Side-chain changes in a minibinder against structural protein P5

Target, structural protein P5: MIPRGIRNNNPGNIRHGEKWQGLAKDQKDESFCTFETPEYGIRALCKIIKTYRNKYGLKTVKEIIDRFAPPVENDTKAYINHVANALDIEPTTEFDLNQDNLLILIKSIIKHENGIQPYSNETIIKGINMS

Starting binder, 91 residues: SVEEYIKIFANLEKRKKYLAKYGMEEQIRILRELKEKFLERLRELYKEKSKIEAQGGEAPASWFEAKGEAQNAYFAAARLLEALEKAKAAQ

The two are predicted to dock like this:
């Protein structure tokens, strides 16, 4: 079975509410947005991460994941460690949202949220560049 | 049941209709209760995942479906609660 976020072209499982660029005409899922393409869903996820930094000053893996994920203590710690390890930094190290870092961060989030990361680097980079 | 409230709060229009029946003070009390219940459900789901993984398995798609619904409901309640508490404090 294809994971829900992948079926929706919404691998960040972004909830209804905001008017996102690239929302599909037919919103099949009552709980989560459906995007026309995975690039638009990835764009939206990237915009959320950028908002965390730019509006809320969240600059570390720990800060970003603490806001993005519910506070289920053991899972949140494992999530933070997976992302930080992928970036090869400590959870509390401030890092830039350049393309290389965003690619790694977004791949890690997609894997954690859906159980798989099915997208090519090219697809993810396209979504990043559209954000 | 918590599952019924998850379905309501994971759906934007359903939670708006549900909360519209209550004033601000009651909405705050309801949101505090539901946020905690949704978090408890998430904890249960993650215990299930850990059990599966300890036995060498991977969480099935059904687990991710249930987690997504509960997480959506949790954040809907938590963010609304945050907004209402700020609005009340500004009065």
């Amino acid at each position: 079975m294809i994971p829900r976020g992948i079926r929706n072209n919404n691998p960040g499982n972004i909830r209804h509410g905001e008017k996102w660029q690239g929302l599909a005409k037919d919103q099949k899922d009552e709980s989560f947005c459906t995007f026309e393409t995975p690039e638009y869903g990835i764009r939206a996820l990237c915009k959320i991460i950028k908002t965390y930094r730019n509006k809320y000053g969240l600059k570390t893996v720990k800060e970003i994941i603490d806001r993005f994920a519910p506070p289920v203590e053991n899972d949140t710690k494992a999530y933070i460690n997976h992302v930080a390890n992928a970036l090869d930094i400590e959870p509390t190290t401030e890092f830039d949202l350049n393309q290389d870092n965003l690619l790694i961060l977004i791949k890690s989030i997609i894997k954690h949220e859906n159980g798989i990361q099915p997208y090519s680097n090219e697809t993810i980079i396209k979504g990043i560049n559209m954000s | 049941s918590v599952e019924e409230y998850i379905k309501i709060f994971a759906n934007l229009e359903k939670r708006k209709k549900y909360l519209a029946k209550y004033g601000m003070e009651e909405q705050i009390r309801i949101l505090r209760e539901l946020k905690e219940k949704f978090l408890e459900r998430l904890r249960e789901l993650y215990k299930e995942k850990s059990k599966i993984e300890a036995q060498g398995g991977e969480a099935p798609a059904s687990w991710f479906e249930a987690k997504g619904e509960a997480q959506n409901a949790y954040f809907a309640a938590a963010r609304l609660l945050e907004a209402l508490e700020k609005a009340k404090a500004a009065q």

All structures and outcomes here are computational predictions, with no laboratory measurement behind them.

1. The first mutant, Arg43→Lys, alters a residue in the binder's third helix that forms a salt bridge with target Glu73. The change is expected to leave the complex about as stable as before, and the starting design remains the running best. Lysine only grazes target Val72, so the bridge itself appears dispensable.

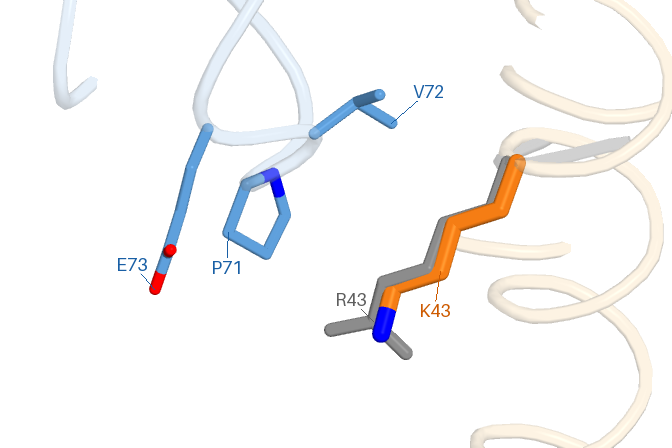
Arg43→Lys near target Pro71, Val72 and Glu73, with the old side chain gray, the new one orange and target residues blue. Throughout, dashed lines are the polar contacts of just the one model drawn; only those that persist from model to model count as bonds in the text.

2. Asn72→Arg replaces a fourth-helix residue that lies against target Arg15 and Phe32 and hydrogen-bonds to the Ser31 backbone. Carrying it, the binder is predicted to attach far less firmly, and the change is dropped. No reliable pose emerges, but a positive charge beside target Arg15 is a plausible cause.

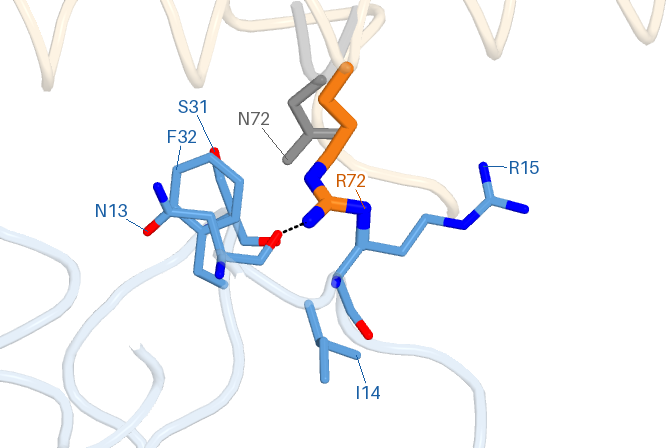
Asn72→Arg with target Arg15, Ser31 and Phe32.

3. Arg43→Gly removes the side chain that pairs with target Glu73. Predicted binding deteriorates, and the running best stands. Glycine hardly reaches target Val72, and binder Leu12 loses target His16. Since lysine gives up the same bridge without penalty, the cost may lie in the lost positive charge or in glycine's poor support of a helix.

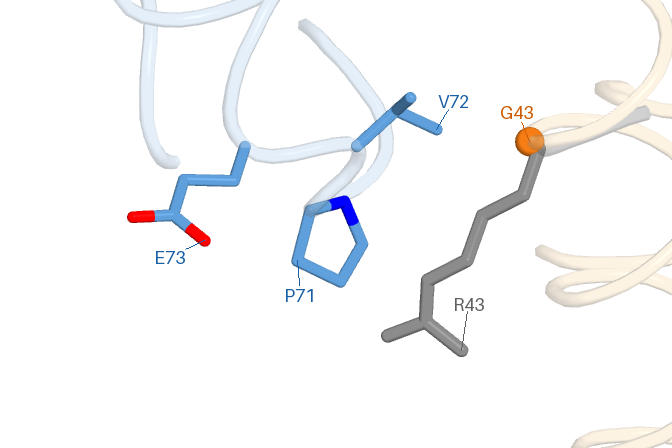
Arg43→Gly near target Pro71, Val72 and Glu73.

4. Phe64→Tyr/Gly68→Ala alters two fourth-helix positions: Phe64 rests on target Glu113, Asn114 and Gly115, while Gly68 scarcely meets target Phe32. The pair is expected to strengthen the complex and becomes the running best. Tyrosine keeps the same partners, and alanine now packs against Phe32. Its methyl group may fill a gap and steady the helix, though this mutant cannot separate the two changes.

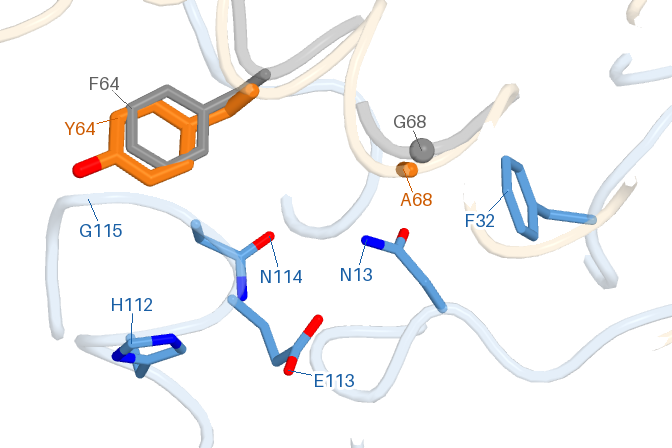
Phe64→Tyr/Gly68→Ala with target Phe32, Glu113, Asn114 and Gly115.

5. In Asn11→Ser/Glu65→Pro, the original loop asparagine hydrogen-bonds to the backbone of target Glu30, and the fourth-helix glutamate lies against target Arg4 and pairs with Arg7. With both changes, the binder is predicted to hold much less firmly, so neither is kept. Serine almost loses touch with Glu30, and proline retains Arg4 but not the salt bridge. Proline may also distort the helix, though either change could be responsible.

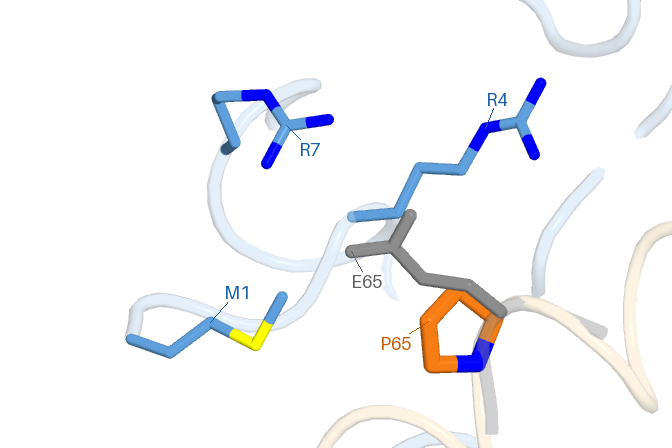
Glu65→Pro with target Met1, Arg4 and Arg7.

6. Tyr46→Arg/Phe75→Ser replaces two aromatic residues. Third-helix Tyr46 contacts target Val72 and Asp75, hydrogen-bonding to the latter, and fourth-helix Phe75 covers target Phe68, Ala69 and Pro70. Modelled binding falls far below the running best, and the mutant is discarded. No dependable pose is found. Losing both rings probably strips away much of the nonpolar packing, in unknown shares.

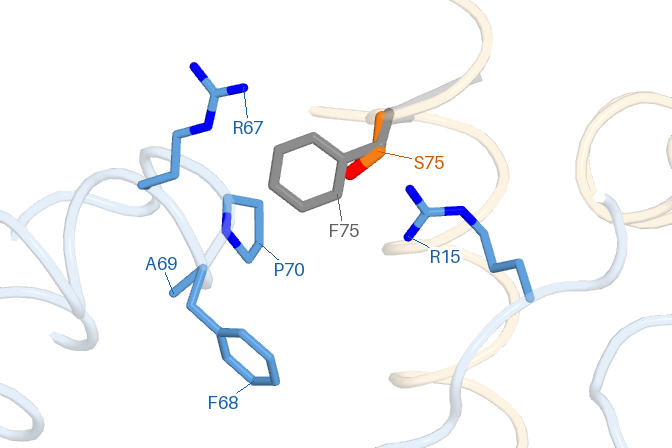
Phe75→Ser, laid onto the earlier design's pose, with target Phe68, Ala69 and Pro70.

7. Gln71→Arg/Asn72→Leu changes fourth-helix neighbors, the first touching target Pro70 and the second Arg15, Ser31 and Phe32. The pair is expected to strengthen the complex and is carried forward. Arginine keeps Pro70, packs against target Phe68 and hydrogen-bonds to its backbone. Leucine trades asparagine's hydrogen bond for packing against all three partners, which plausibly suits the Phe32 ring and the aliphatic stem of Arg15.

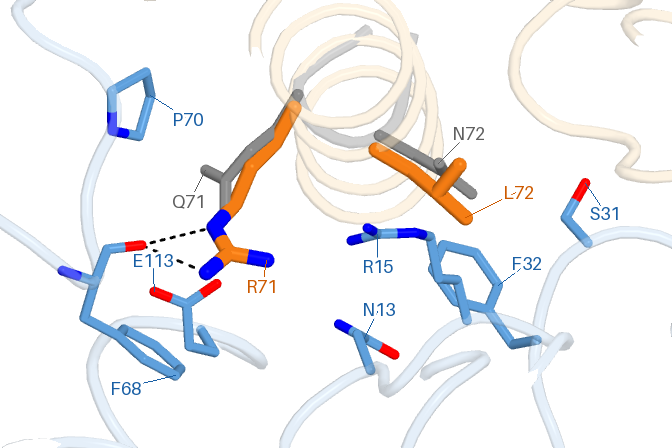
Gln71→Arg/Asn72→Leu with target Arg15, Ser31, Phe32, Phe68 and Pro70.

8. Glu65→Asp shortens the acidic side chain that contacts target Arg4 and pairs with Arg7. Carrying it, the binder is predicted to attach more firmly, making this the running best. Aspartate preserves both interactions and adds a hydrogen bond to the Arg4 backbone. Binder Ala61 also gains target Pro3, and Ala68 gains target Asn13, suggesting that the shorter acid lets the helix sit closer.

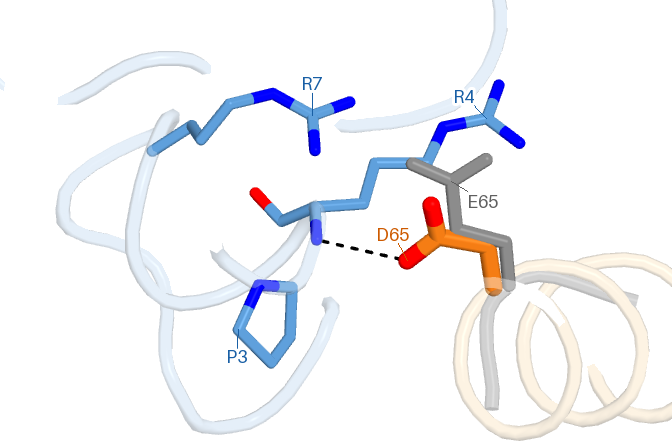
Glu65→Asp with target Pro3, Arg4 and Arg7.

9. Arg71→Gln restores the original residue in place of the arginine that engages target Phe68 and Pro70. Predicted binding holds roughly steady, and the running best keeps arginine. Glutamine touches only Pro70, so the Phe68 contacts seem to add little, and Leu72 is the likelier source of the gain in mutant 7.

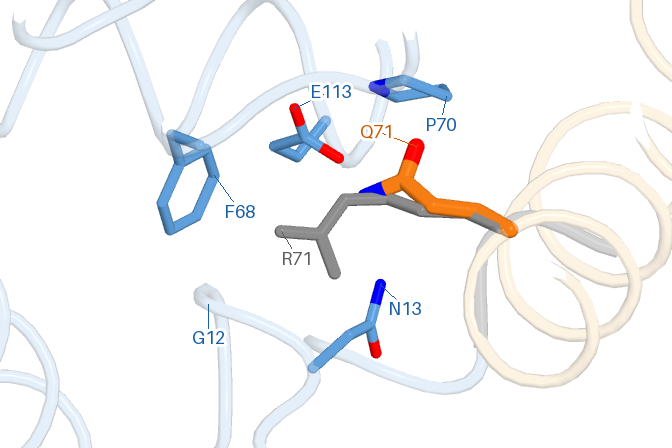
Arg71→Gln with target Phe68, Pro70 and Glu113.

10. Ala61→Ile/Lys67→Glu alters a fourth-helix alanine lying against target Met1 and Pro3, and a lysine paired with target Glu113. The mutant is expected to weaken the complex greatly and is set aside. It yields no trustworthy pose. Glutamate may repel Glu113, isoleucine may crowd the target's amino terminus, or both.

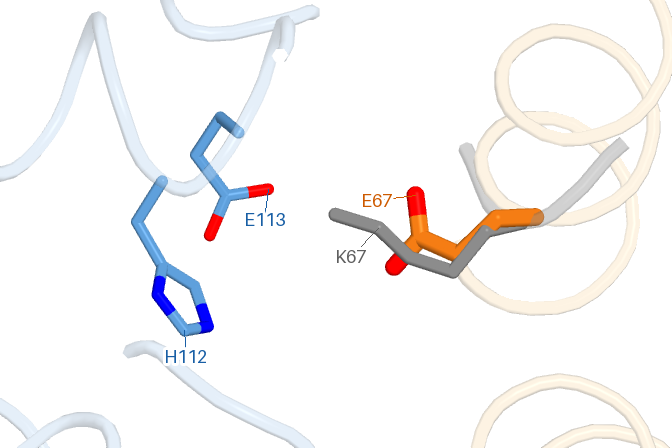
Lys67→Glu, laid onto the earlier design's pose, with target His112 and Glu113.

11. Ala10→His/Arg71→Trp places rings at first-helix Ala10, whose backbone hydrogen-bonds to target Ser31, and at Arg71, which meets target Phe68 and Pro70. The binder is predicted to attach far less firmly, and both changes are dropped. Histidine adds packing and another hydrogen bond to Ser31, while tryptophan keeps arginine's contacts and adds target Ala69. These contacts do not explain the decline, although binder Asn11 shifts its bond to target Glu30 and Ala68 loses target Asn13.

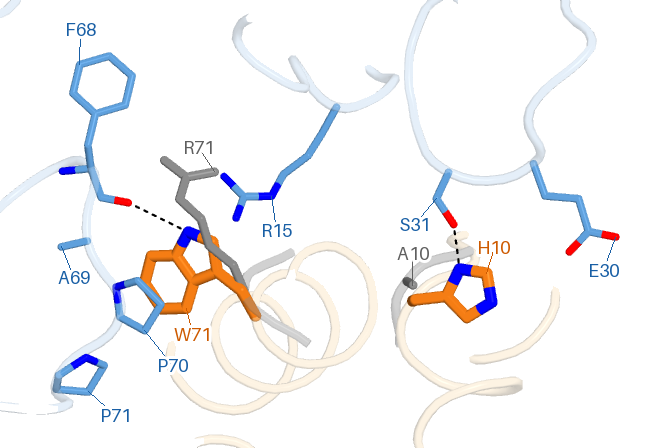
Ala10→His/Arg71→Trp with target Ser31, Phe68, Ala69 and Pro70.

12. Arg43→Met/Ala76→Gly changes two peripheral residues: Arg43 now only brushes target Pro71 and Val72, and fourth-helix Ala76 brushes target Arg15. Computed binding deteriorates, leaving the running best in place. Methionine grazes Val72, glycine makes no lasting contact, and binder Ala10 and Tyr74 lose target Ser31 and Pro70, respectively. The lost charge at 43 or a looser helix at 76 could account for this.

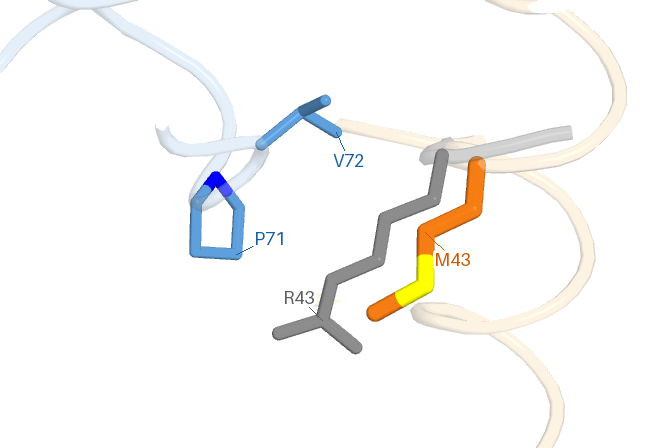
Arg43→Met near target Pro71 and Val72.

13. Tyr64→Phe removes the hydroxyl from the ring lying on target Glu113, Asn114 and Gly115. The complex is expected to be essentially unchanged, and tyrosine stays. Phenylalanine keeps Asn114 and Gly115 but not Glu113. The hydroxyl thus seems unimportant, which points to Ala68 as the useful change in mutant 4.

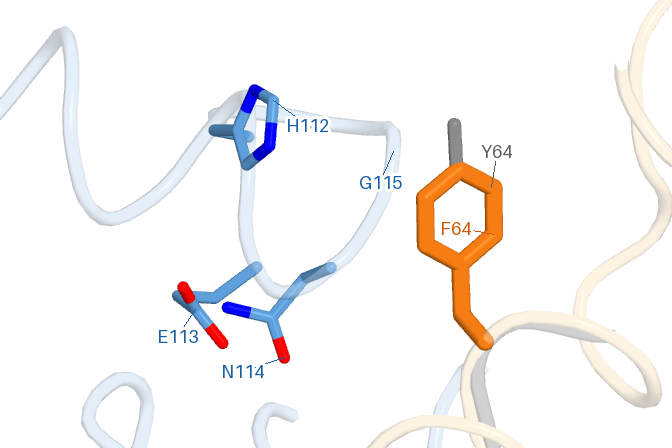
Tyr64→Phe with target Glu113, Asn114 and Gly115.

14. Arg79→Asp reverses a fourth-helix charge that sits close to target Arg67. Carrying it, the binder is predicted to attach more firmly, and the mutant becomes the running best. Aspartate forms a salt bridge with target Arg15. The likely benefit is that repulsion gives way to attraction on a positively charged patch.

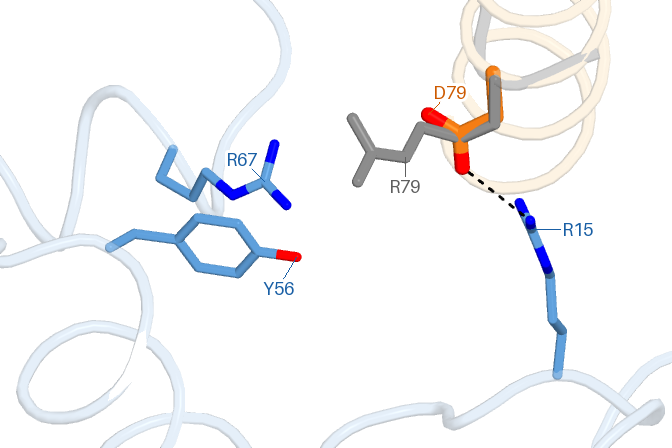
Arg79→Asp with target Arg15, Tyr56 and Arg67.

15. Leu39→Phe/Glu69→Asp enlarges a third-helix residue resting on target Pro71 and shortens a fourth-helix acid paired with target Arg4. Modelled binding declines, and neither change is retained. Both interactions survive, and aspartate adds a hydrogen bond to target Ser31. However, binder Asp79 loses its bridge and Arg71 its packing on target Phe68, while Arg71 gains a bridge to target Glu113. A small shift in pose may be responsible, but it cannot be assigned to either change.

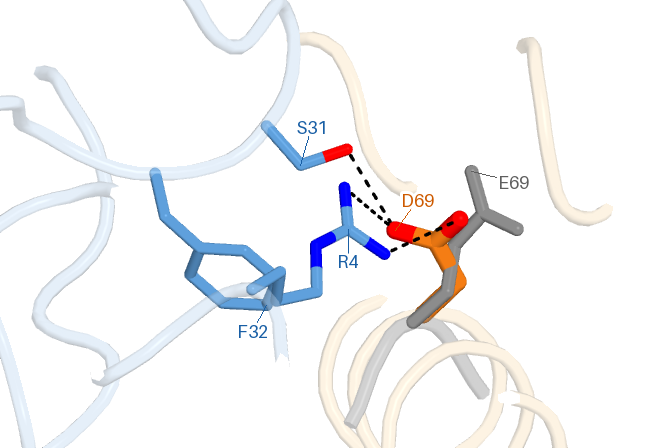
Glu69→Asp with target Arg4, Ser31 and Phe32.

16. Leu72→Tyr substitutes a ring for the leucine that contacts target Arg15, Ser31 and Phe32. It is expected to leave the complex about as stable, so leucine is retained. Tyrosine packs against the same residues, suggesting room for a larger uncharged side chain. Binder Asp79 loses its bridge here without evident cost, so removing the repulsion at 79 may matter more than forming that pair.

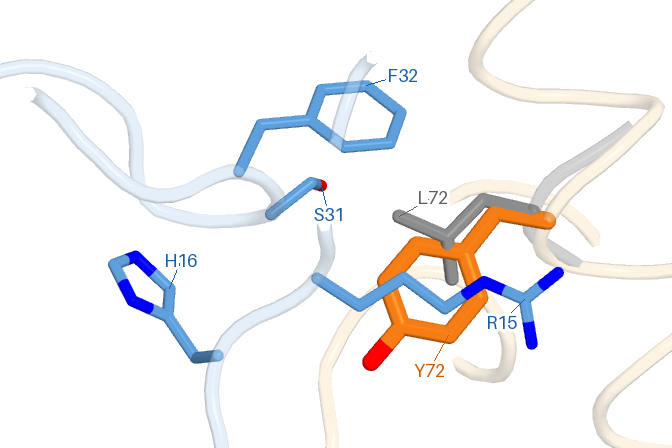
Leu72→Tyr with target Arg15, Ser31 and Phe32.

17. Tyr46→Phe removes the hydroxyl from the residue that lies against target Val72 and Asp75 and hydrogen-bonds to Asp75. The binder is predicted to hold less firmly, and tyrosine is kept. Phenylalanine still touches Asp75 but loses the hydrogen bond and Val72, while binder Tyr74 loses target Pro70. The hydroxyl probably anchors this edge of the interface.

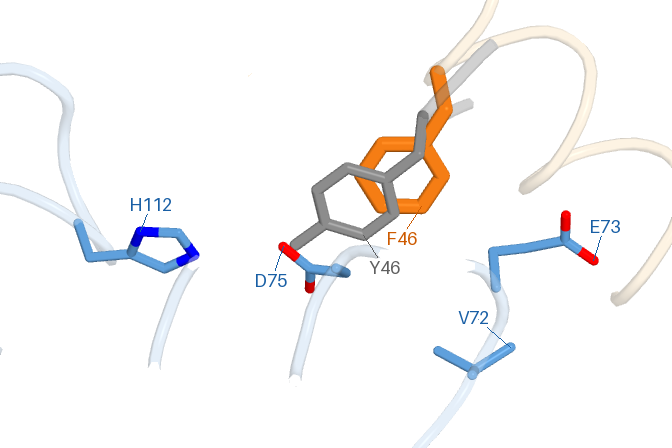
Tyr46→Phe with target Val72, Glu73 and Asp75.

The best design overall is mutant 14, which carries Phe64→Tyr/Glu65→Asp/Gly68→Ala/Gln71→Arg/Asn72→Leu/Arg79→Asp. It is predicted to bind far better than the starting design, with a confidently modelled interface.

Final binder: SVEEYIKIFANLEKRKKYLAKYGMEEQIRILRELKEKFLERLRELYKEKSKIEAQGGEAPASWYDAKAEARLAYFAAADLLEALEKAKAAQ

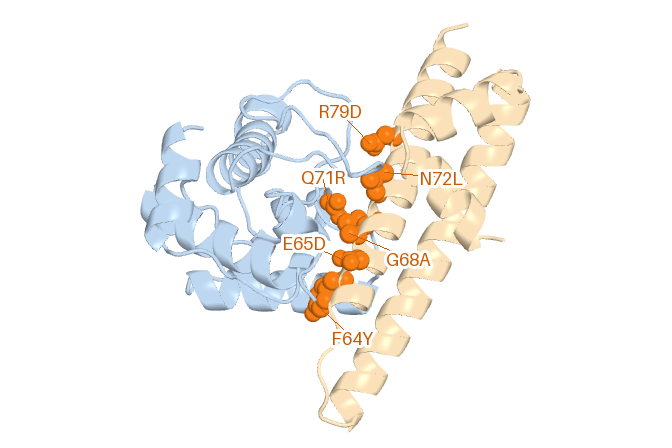
The final complex, with the target pale blue, the binder pale orange and side chains that differ from the start as orange spheres.

The predictions favor an interface carried mainly by the binder's fourth helix, with acids facing the target's arginines: Asp65 at Arg4 and Arg7, Glu69 at Arg4, and Asp79 near Arg15 and Arg67. Target Phe32 appears best met by alanine at binder position 68 and leucine or tyrosine at 72. Binder Leu39, Leu42, Tyr74 and Phe75 cover the target stretch from Phe68 to Pro71, and Tyr46 needs its hydroxyl for target Asp75. Binder position 64 accepts phenylalanine or tyrosine, 71 glutamine or arginine, and 43 arginine or lysine.

The predictions disfavor arginine at binder positions 72 and 79, and glycine at 43. On the weaker evidence of paired changes, they also argue against proline or glycine within the fourth helix, an acid at 67 facing target Glu113, loss of the ring at 75, and added bulk at 10, 39, 61 or 71.